A minibinder against ribosome-binding factor A

The target was ribosome-binding factor A from an Acidobacteriota bacterium: MQPSRRPQRIALQIQHEVSVMISRDMKDRRVGFVTVTGVQMSPDLRHARIFVSLMGSEEEKKESMDTLTHAAGWIRRELGQRIRMKFVPEIAFLTDTSQDYGRHIDELIDKIHGNTDE

The starting design was a helical minibinder of 92 residues: DEAARRRIERESFRESFAESIARAAEDLVRKLRSPEYLEELLRALIFQAAQAGDESAVRRLVRAYLRVERSGDSLRTLVRALRRLLRSILAQ

The site combined a patch around target Phe33, Thr35 and Met55 with a helix carrying target Ile105, Leu108, Ile109 and Ile112. The binder's second helix reached both regions, and its third lay against the target helix. All structures and binding outcomes here were predicted, not measured. Each variant was built on, and compared with, the baseline, meaning the best design up to that point.

The swap Ala50→Ile ranked far lower than the starting design. Ala50, in the binder's second helix, had rested against target Leu108, and with isoleucine no reliable complex was predicted. A close fit suited to a methyl group probably left no room for a branched side chain.

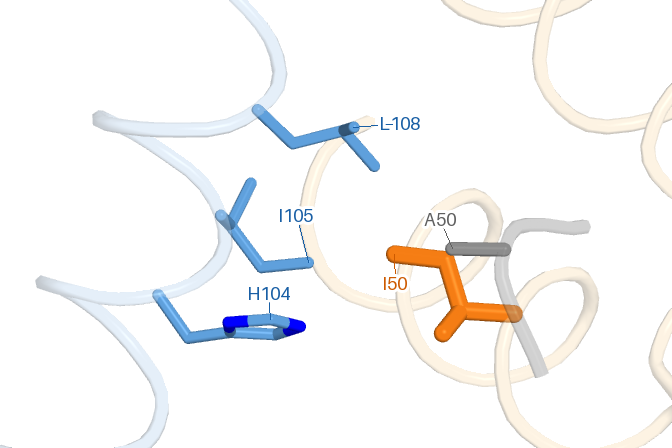
Ala50→Ile beside target His104, Ile105 and Leu108, with the old side chain gray, the new one orange and target residues blue. Throughout, dashed lines are the polar contacts of just the one model drawn; the text goes by what most predictions agree on, which may be fewer bonds.

Arg59→Val left computed binding about level, and the baseline stayed. Both side chains lay against target Ile112 from the third helix, suggesting that this contact needed nonpolar atoms more than a charge. The binder's first helix also picked up contacts with target Leu12 and His16, to no net benefit.

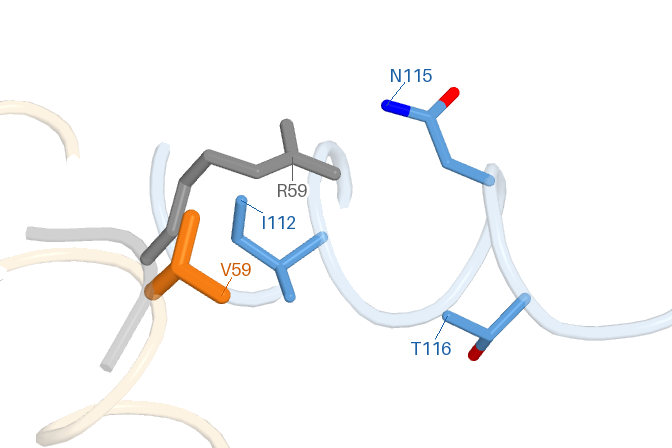
Arg59→Val near target Ile112, Asn115 and Thr116.

With Leu41→Ile + Phe47→Glu, computed binding fell sharply and no dependable pose remained. In the second helix, Leu41 had touched target Phe33 and Met55, while Phe47 had nestled among target Thr35, Thr37, Tyr101, His104 and Ile105. Putting a carboxylate in the ring's place was plausibly costly, although neither swap was tested alone.

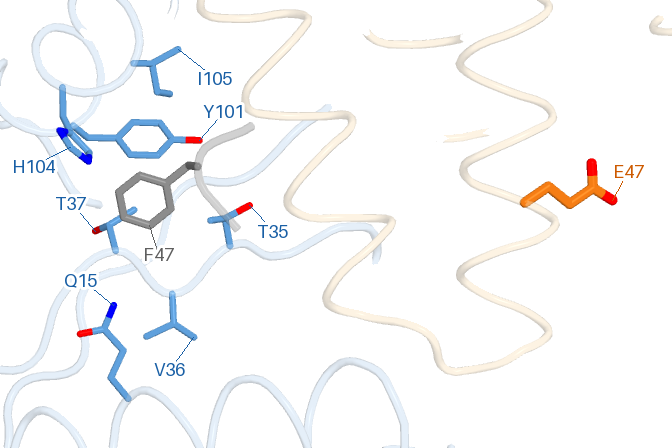
Phe47→Glu laid onto the earlier pose, among target Thr35, Thr37, Tyr101, His104 and Ile105.

Ala50→Val + Leu66→Thr also ranked far lower. Ala50 had met target Leu108, and Leu66, in the third helix, target His113; the variant could not be placed with confidence. Valine may have crowded position 50 as isoleucine seemed to, but the shorter, more polar threonine could have contributed.

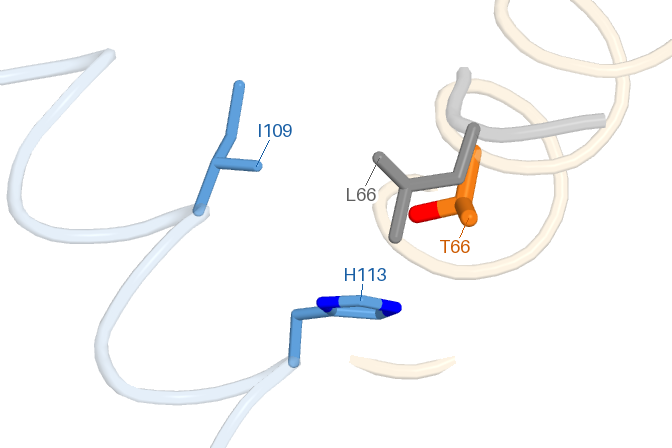
Leu66→Thr next to target Ile109 and His113.

Computed binding dropped steeply with Arg43→Asn. From the second helix, Arg43 had hydrogen-bonded to the backbone of target Gly102, leaned on Ile105 and formed a salt bridge with Asp106. Asparagine, short and neutral, presumably could not do all three, and the docking became uncertain.

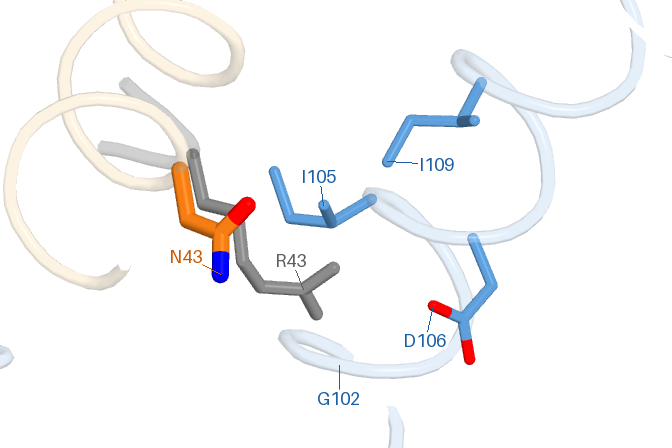
Arg43→Asn facing target Gly102, Ile105, Asp106 and Ile109.

Leu45→Val ranked far below the baseline. Leu45 had pressed on target Phe33 from the second helix, and its replacement gave no convincing complex. Valine is also hydrophobic, but its shorter reach and poorer fit to helical geometry may have mattered.

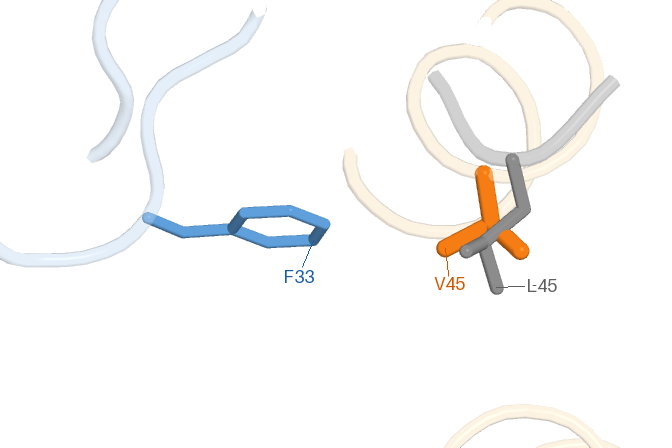
Leu45→Val beside target Phe33.

For Gln48→His + Tyr65→Glu, computed binding went far down, leaving no trustworthy pose. Gln48 in the second helix had hydrogen-bonded to target Thr35, and Tyr65 in the third had covered target Ile109. Histidine might have missed the bond, or glutamate might have been a poor neighbor for isoleucine; the two effects could not be separated.

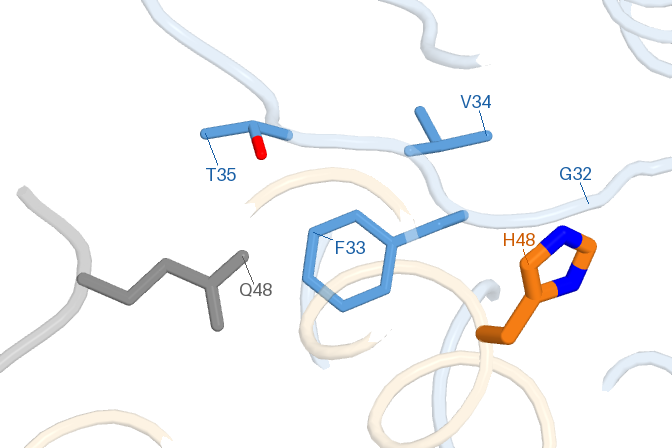
Gln48→His laid onto the earlier pose, by target Gly32, Phe33, Val34 and Thr35.

The pair Gln48→Met + Gln51→Arg ranked much lower. These second-helix glutamines had made hydrogen bonds to target Thr35 and Gln15, respectively. Methionine is a poor hydrogen-bonding partner and arginine adds length and charge, so either could explain why the binder found no settled position.

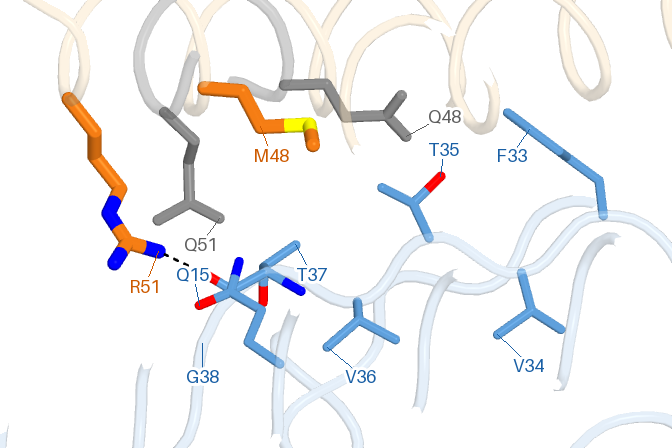
Gln48→Met + Gln51→Arg near target Gln15 and the stretch from Phe33 to Gly38.

Ala4→Glu + Glu40→Arg sent computed binding far down, again without a credible complex. Ala4, in the first helix, had no lasting contact with the target, whereas Glu40, in the second, lay against target Met55. That made the charge reversal at position 40 the likelier cause, though an unproven one.

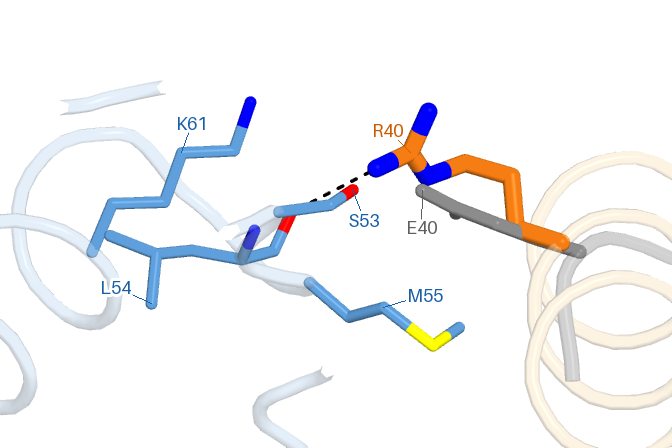
Glu40→Arg near target Ser53, Leu54, Met55 and Lys61.

Ala44→His ranked lower. Ala44, in the second helix, had touched only target Phe33. Histidine kept that contact, reached target Thr35, Ser53 and Met55, and hydrogen-bonded to Thr35 and Ser53, but the binder shifted. The ring may have won its extra contacts at the expense of the overall fit.

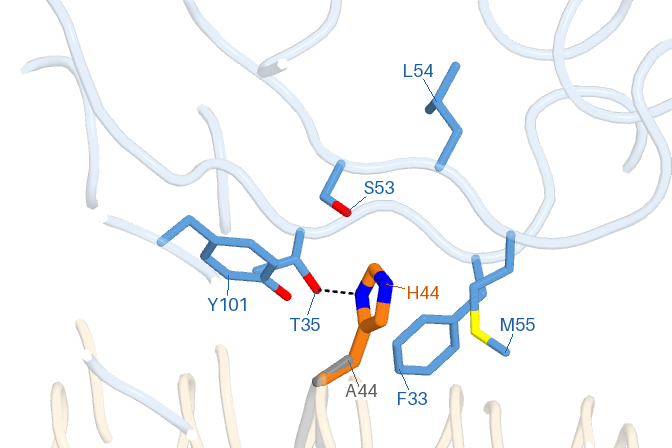
Ala44→His among target Phe33, Thr35, Ser53, Met55 and Tyr101.

Computed binding was much reduced by Leu45→Tyr + Arg59→Lys. The contacts at stake were Leu45 with target Phe33 and Arg59 with target Ile112, and no firm pose emerged. Since position 59 had tolerated valine, suspicion fell on the bulky tyrosine. Together with Leu45→Val, this hinted at a narrow size preference at position 45.

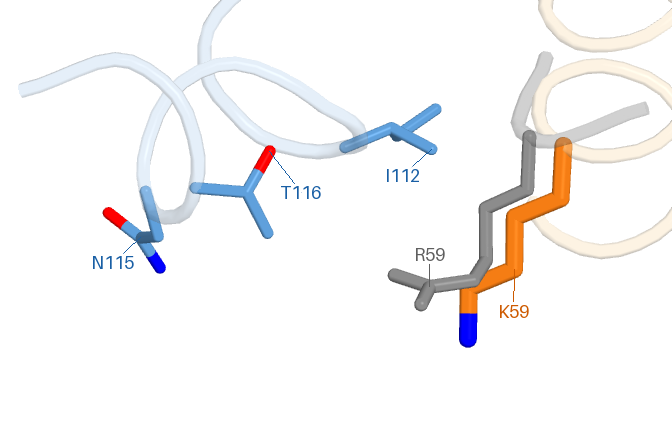
Arg59→Lys near target Ile112, Asn115 and Thr116.

Tyr37→Phe + Ile46→Tyr ranked far lower and could not be docked reliably. In the second helix, Tyr37 had rested on target Met55, and Ile46 on target Leu108 and Ile109. A large ring at position 46 may have pushed the helices apart, though the loss of the Tyr37 hydroxyl could not be excluded.

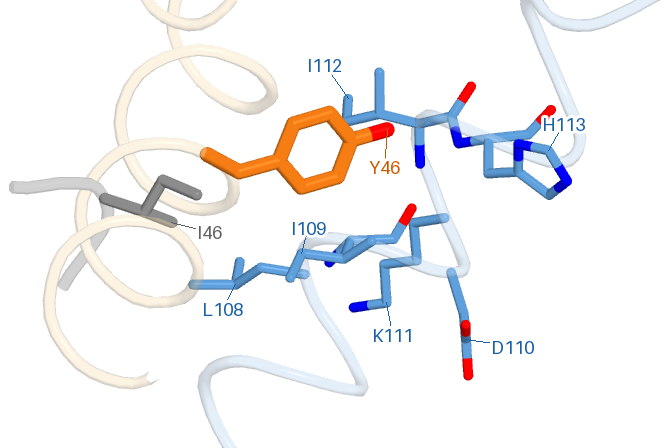
Ile46→Tyr laid onto the earlier pose, along target Leu108 through His113.

Leu66→Arg ranked higher and became the baseline. Where leucine had lain against target His113, arginine hydrogen-bonded to the backbone of target Ile109 and Ile112. Carbonyl groups near the end of a helix are good partners for a positive side chain, which may explain the gain. The pose also shifted, bringing binder Glu9 and Phe13 onto target His16 and binder Ser16 onto target Val20, and separating binder Asp27 from the like-charged target Glu60.

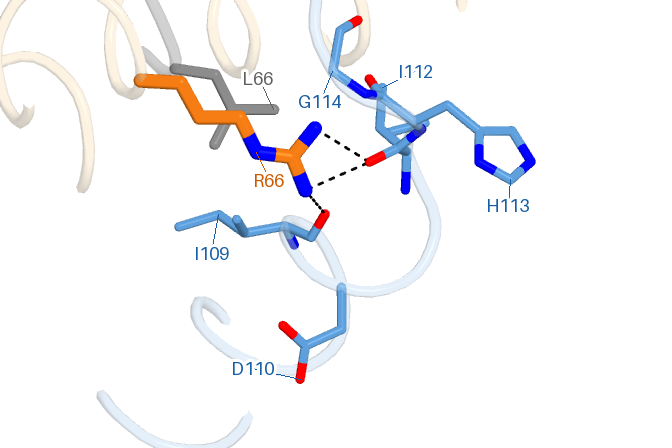
Leu66→Arg beside target Ile109, Asp110, Ile112, His113 and Gly114.

With Phe13→Tyr + Lys31→Arg, computed binding rose sharply, and both swaps were carried forward. In the first helix, Phe13 had touched target Gln15 and His16; tyrosine kept only His16. In the following loop, Arg31 preserved the lysine's salt bridge to target Glu60, and binder Arg33 now formed another. Better charge pairing there may have helped, but these modest changes did not fully explain so large a gain, and neither swap could be credited alone.

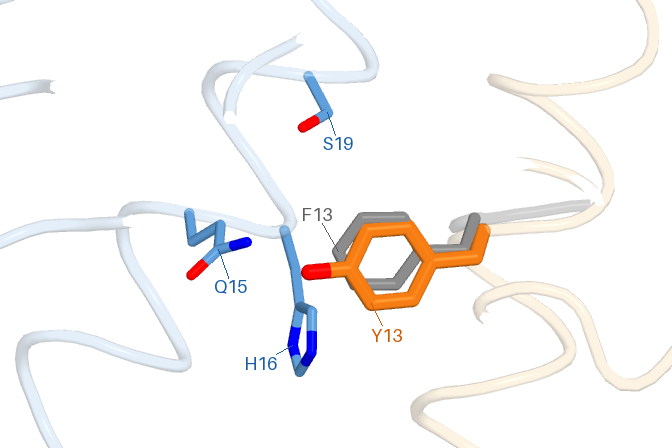
Phe13→Tyr near target Gln15, His16 and Ser19.

Ser20→Glu + Glu26→Leu, both in the first helix, ranked below this new baseline. Ser20 had touched target Phe33, while Glu20 formed a salt bridge with target Arg24 in a shifted pose. Leu26 gave up the salt bridge to target Arg29, and binder Glu15 lost its own to target Arg24. One new ion pair apparently did not repay the losses.

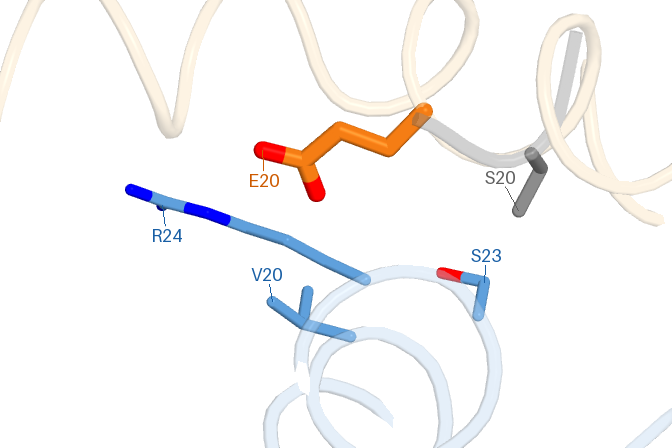
Ser20→Glu with the old binder laid onto the new pose, near target Val20, Ser23 and Arg24.

Ser20→Glu by itself lowered computed binding. The side chain traded target Phe33 for target Ser23, while binder Glu19 lost its contact with that serine and binder Arg33 its salt bridge to target Glu60. A small neutral residue seemed to suit the space beside Phe33 better than a long charged one.

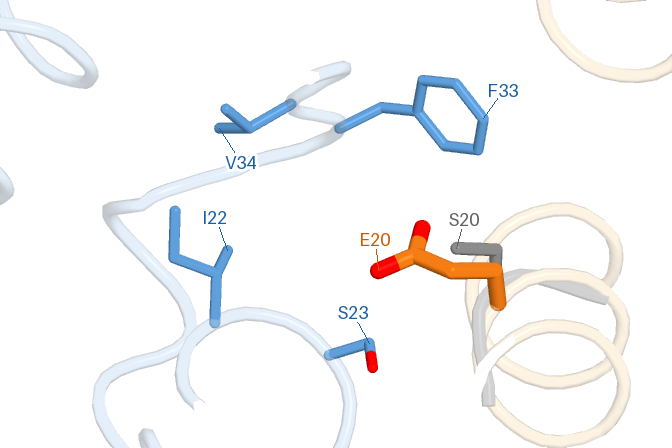
Ser20→Glu near target Ile22, Ser23, Phe33 and Val34.

Ser16→Thr + Ser20→Glu ranked far lower. Ser16, also in the first helix, had hydrogen-bonded to target Ser23 and the backbone of Ser19, and touched Val20. Neither new residue held a steady contact, and binder Glu9, Glu19 and Arg23 lost interactions too, suggesting that this helix had loosened from the target.

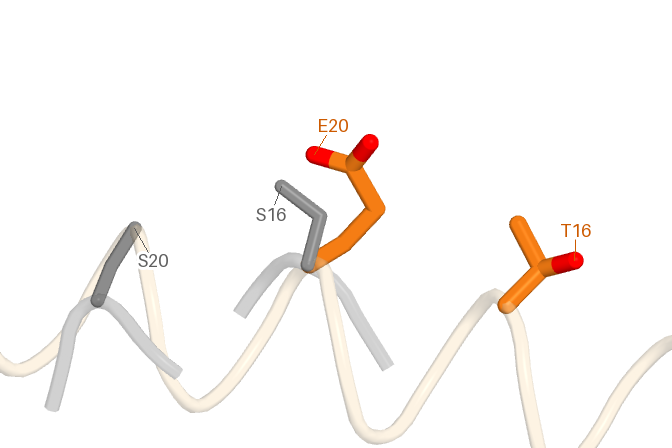
Ser16→Thr + Ser20→Glu with the old binder laid onto the new pose, and no target residue near enough to draw.

Ser16→Thr alone made little difference to computed binding and was not kept. Threonine still touched target Ser19 but lacked the serine's hydrogen bonds and its contact with target Val20. Those interactions thus looked dispensable while Ser20 remained, although threonine had appeared to deepen the penalty of Glu20.

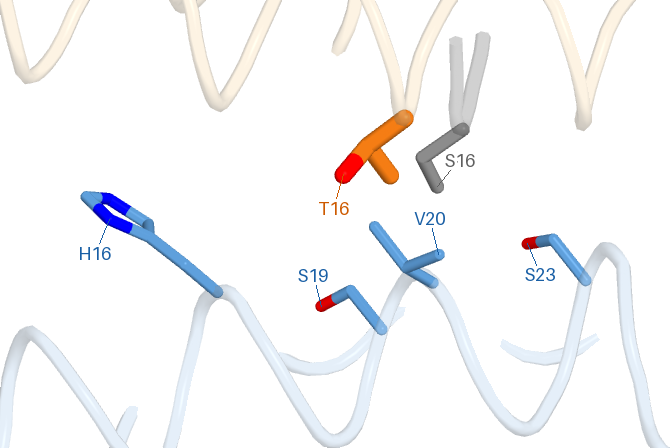
Ser16→Thr beside target His16, Ser19, Val20 and Ser23.

Computed binding went far down with Ala24→Arg + Arg43→Ala. In the first helix, Arg24 made fuller contact with target Phe33, which alanine had only grazed. Ala43 still touched target Ile105 but lost the bonds to target Gly102 and Asp106, and binder Ile46 came away from target Leu108 and Ile109. The result echoed Arg43→Asn, though the added bulk at position 24 may have shared the blame.

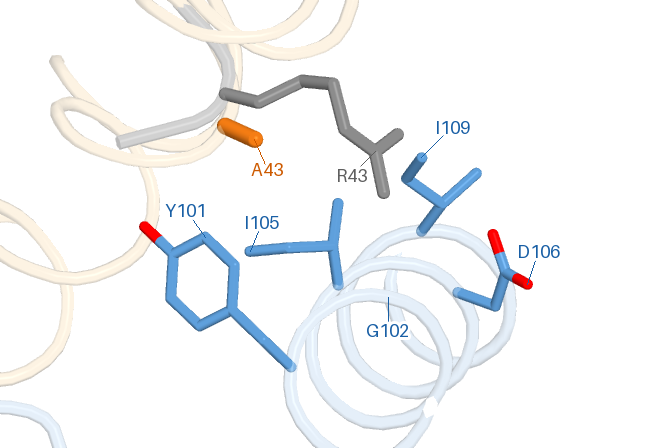
Arg43→Ala facing target Tyr101, Gly102, Ile105, Asp106 and Ile109.

The best design overall carried Phe13→Tyr + Lys31→Arg + Leu66→Arg and ranked far higher than the start, with a confidently predicted interface. Its sequence was: DEAARRRIERESYRESFAESIARAAEDLVRRLRSPEYLEELLRALIFQAAQAGDESAVRRLVRAYRRVERSGDSLRTLVRALRRLLRSILAQ

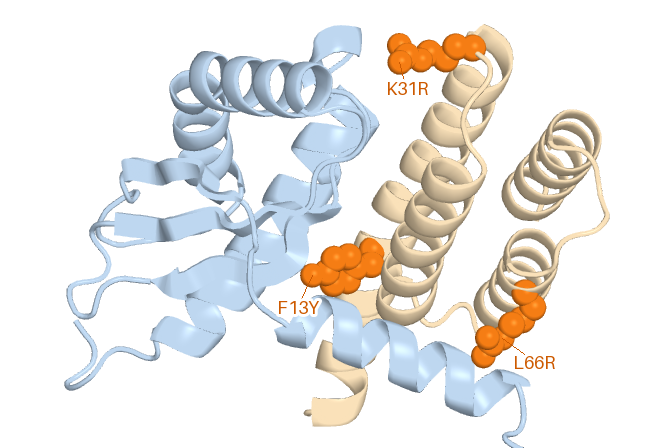
The final complex, with the target pale blue, the binder pale orange and the side chains that differ from the start as orange spheres.

The predictions favored a binder that kept its second helix intact as the core of the interface. That meant leucines at 41 and 45 against target Phe33, Ile46 against target Leu108 and Ile109, an aromatic Phe47 between the target's strand and helix, and Gln48 bonded to target Thr35. Several of these were changed only in pairs, so their individual weight remained uncertain. Single swaps gave firmer support to Leu45, to small side chains at 44 and 50, and to a long, positive Arg43 reaching target Gly102 and Asp106.

Around that core, the predictions favored arginine at 66, which lay against target His113 in the final model, and arginines at 31 and 33 facing target Glu60, with Tyr13 on target His16. Position 20 did better with serine than glutamate, while positions 16 and 59 each tolerated a substitute. The changes to avoid were added bulk at the close-fitting alanines, shortening of Arg43 or Leu45, and new contacts gained by disturbing existing ones.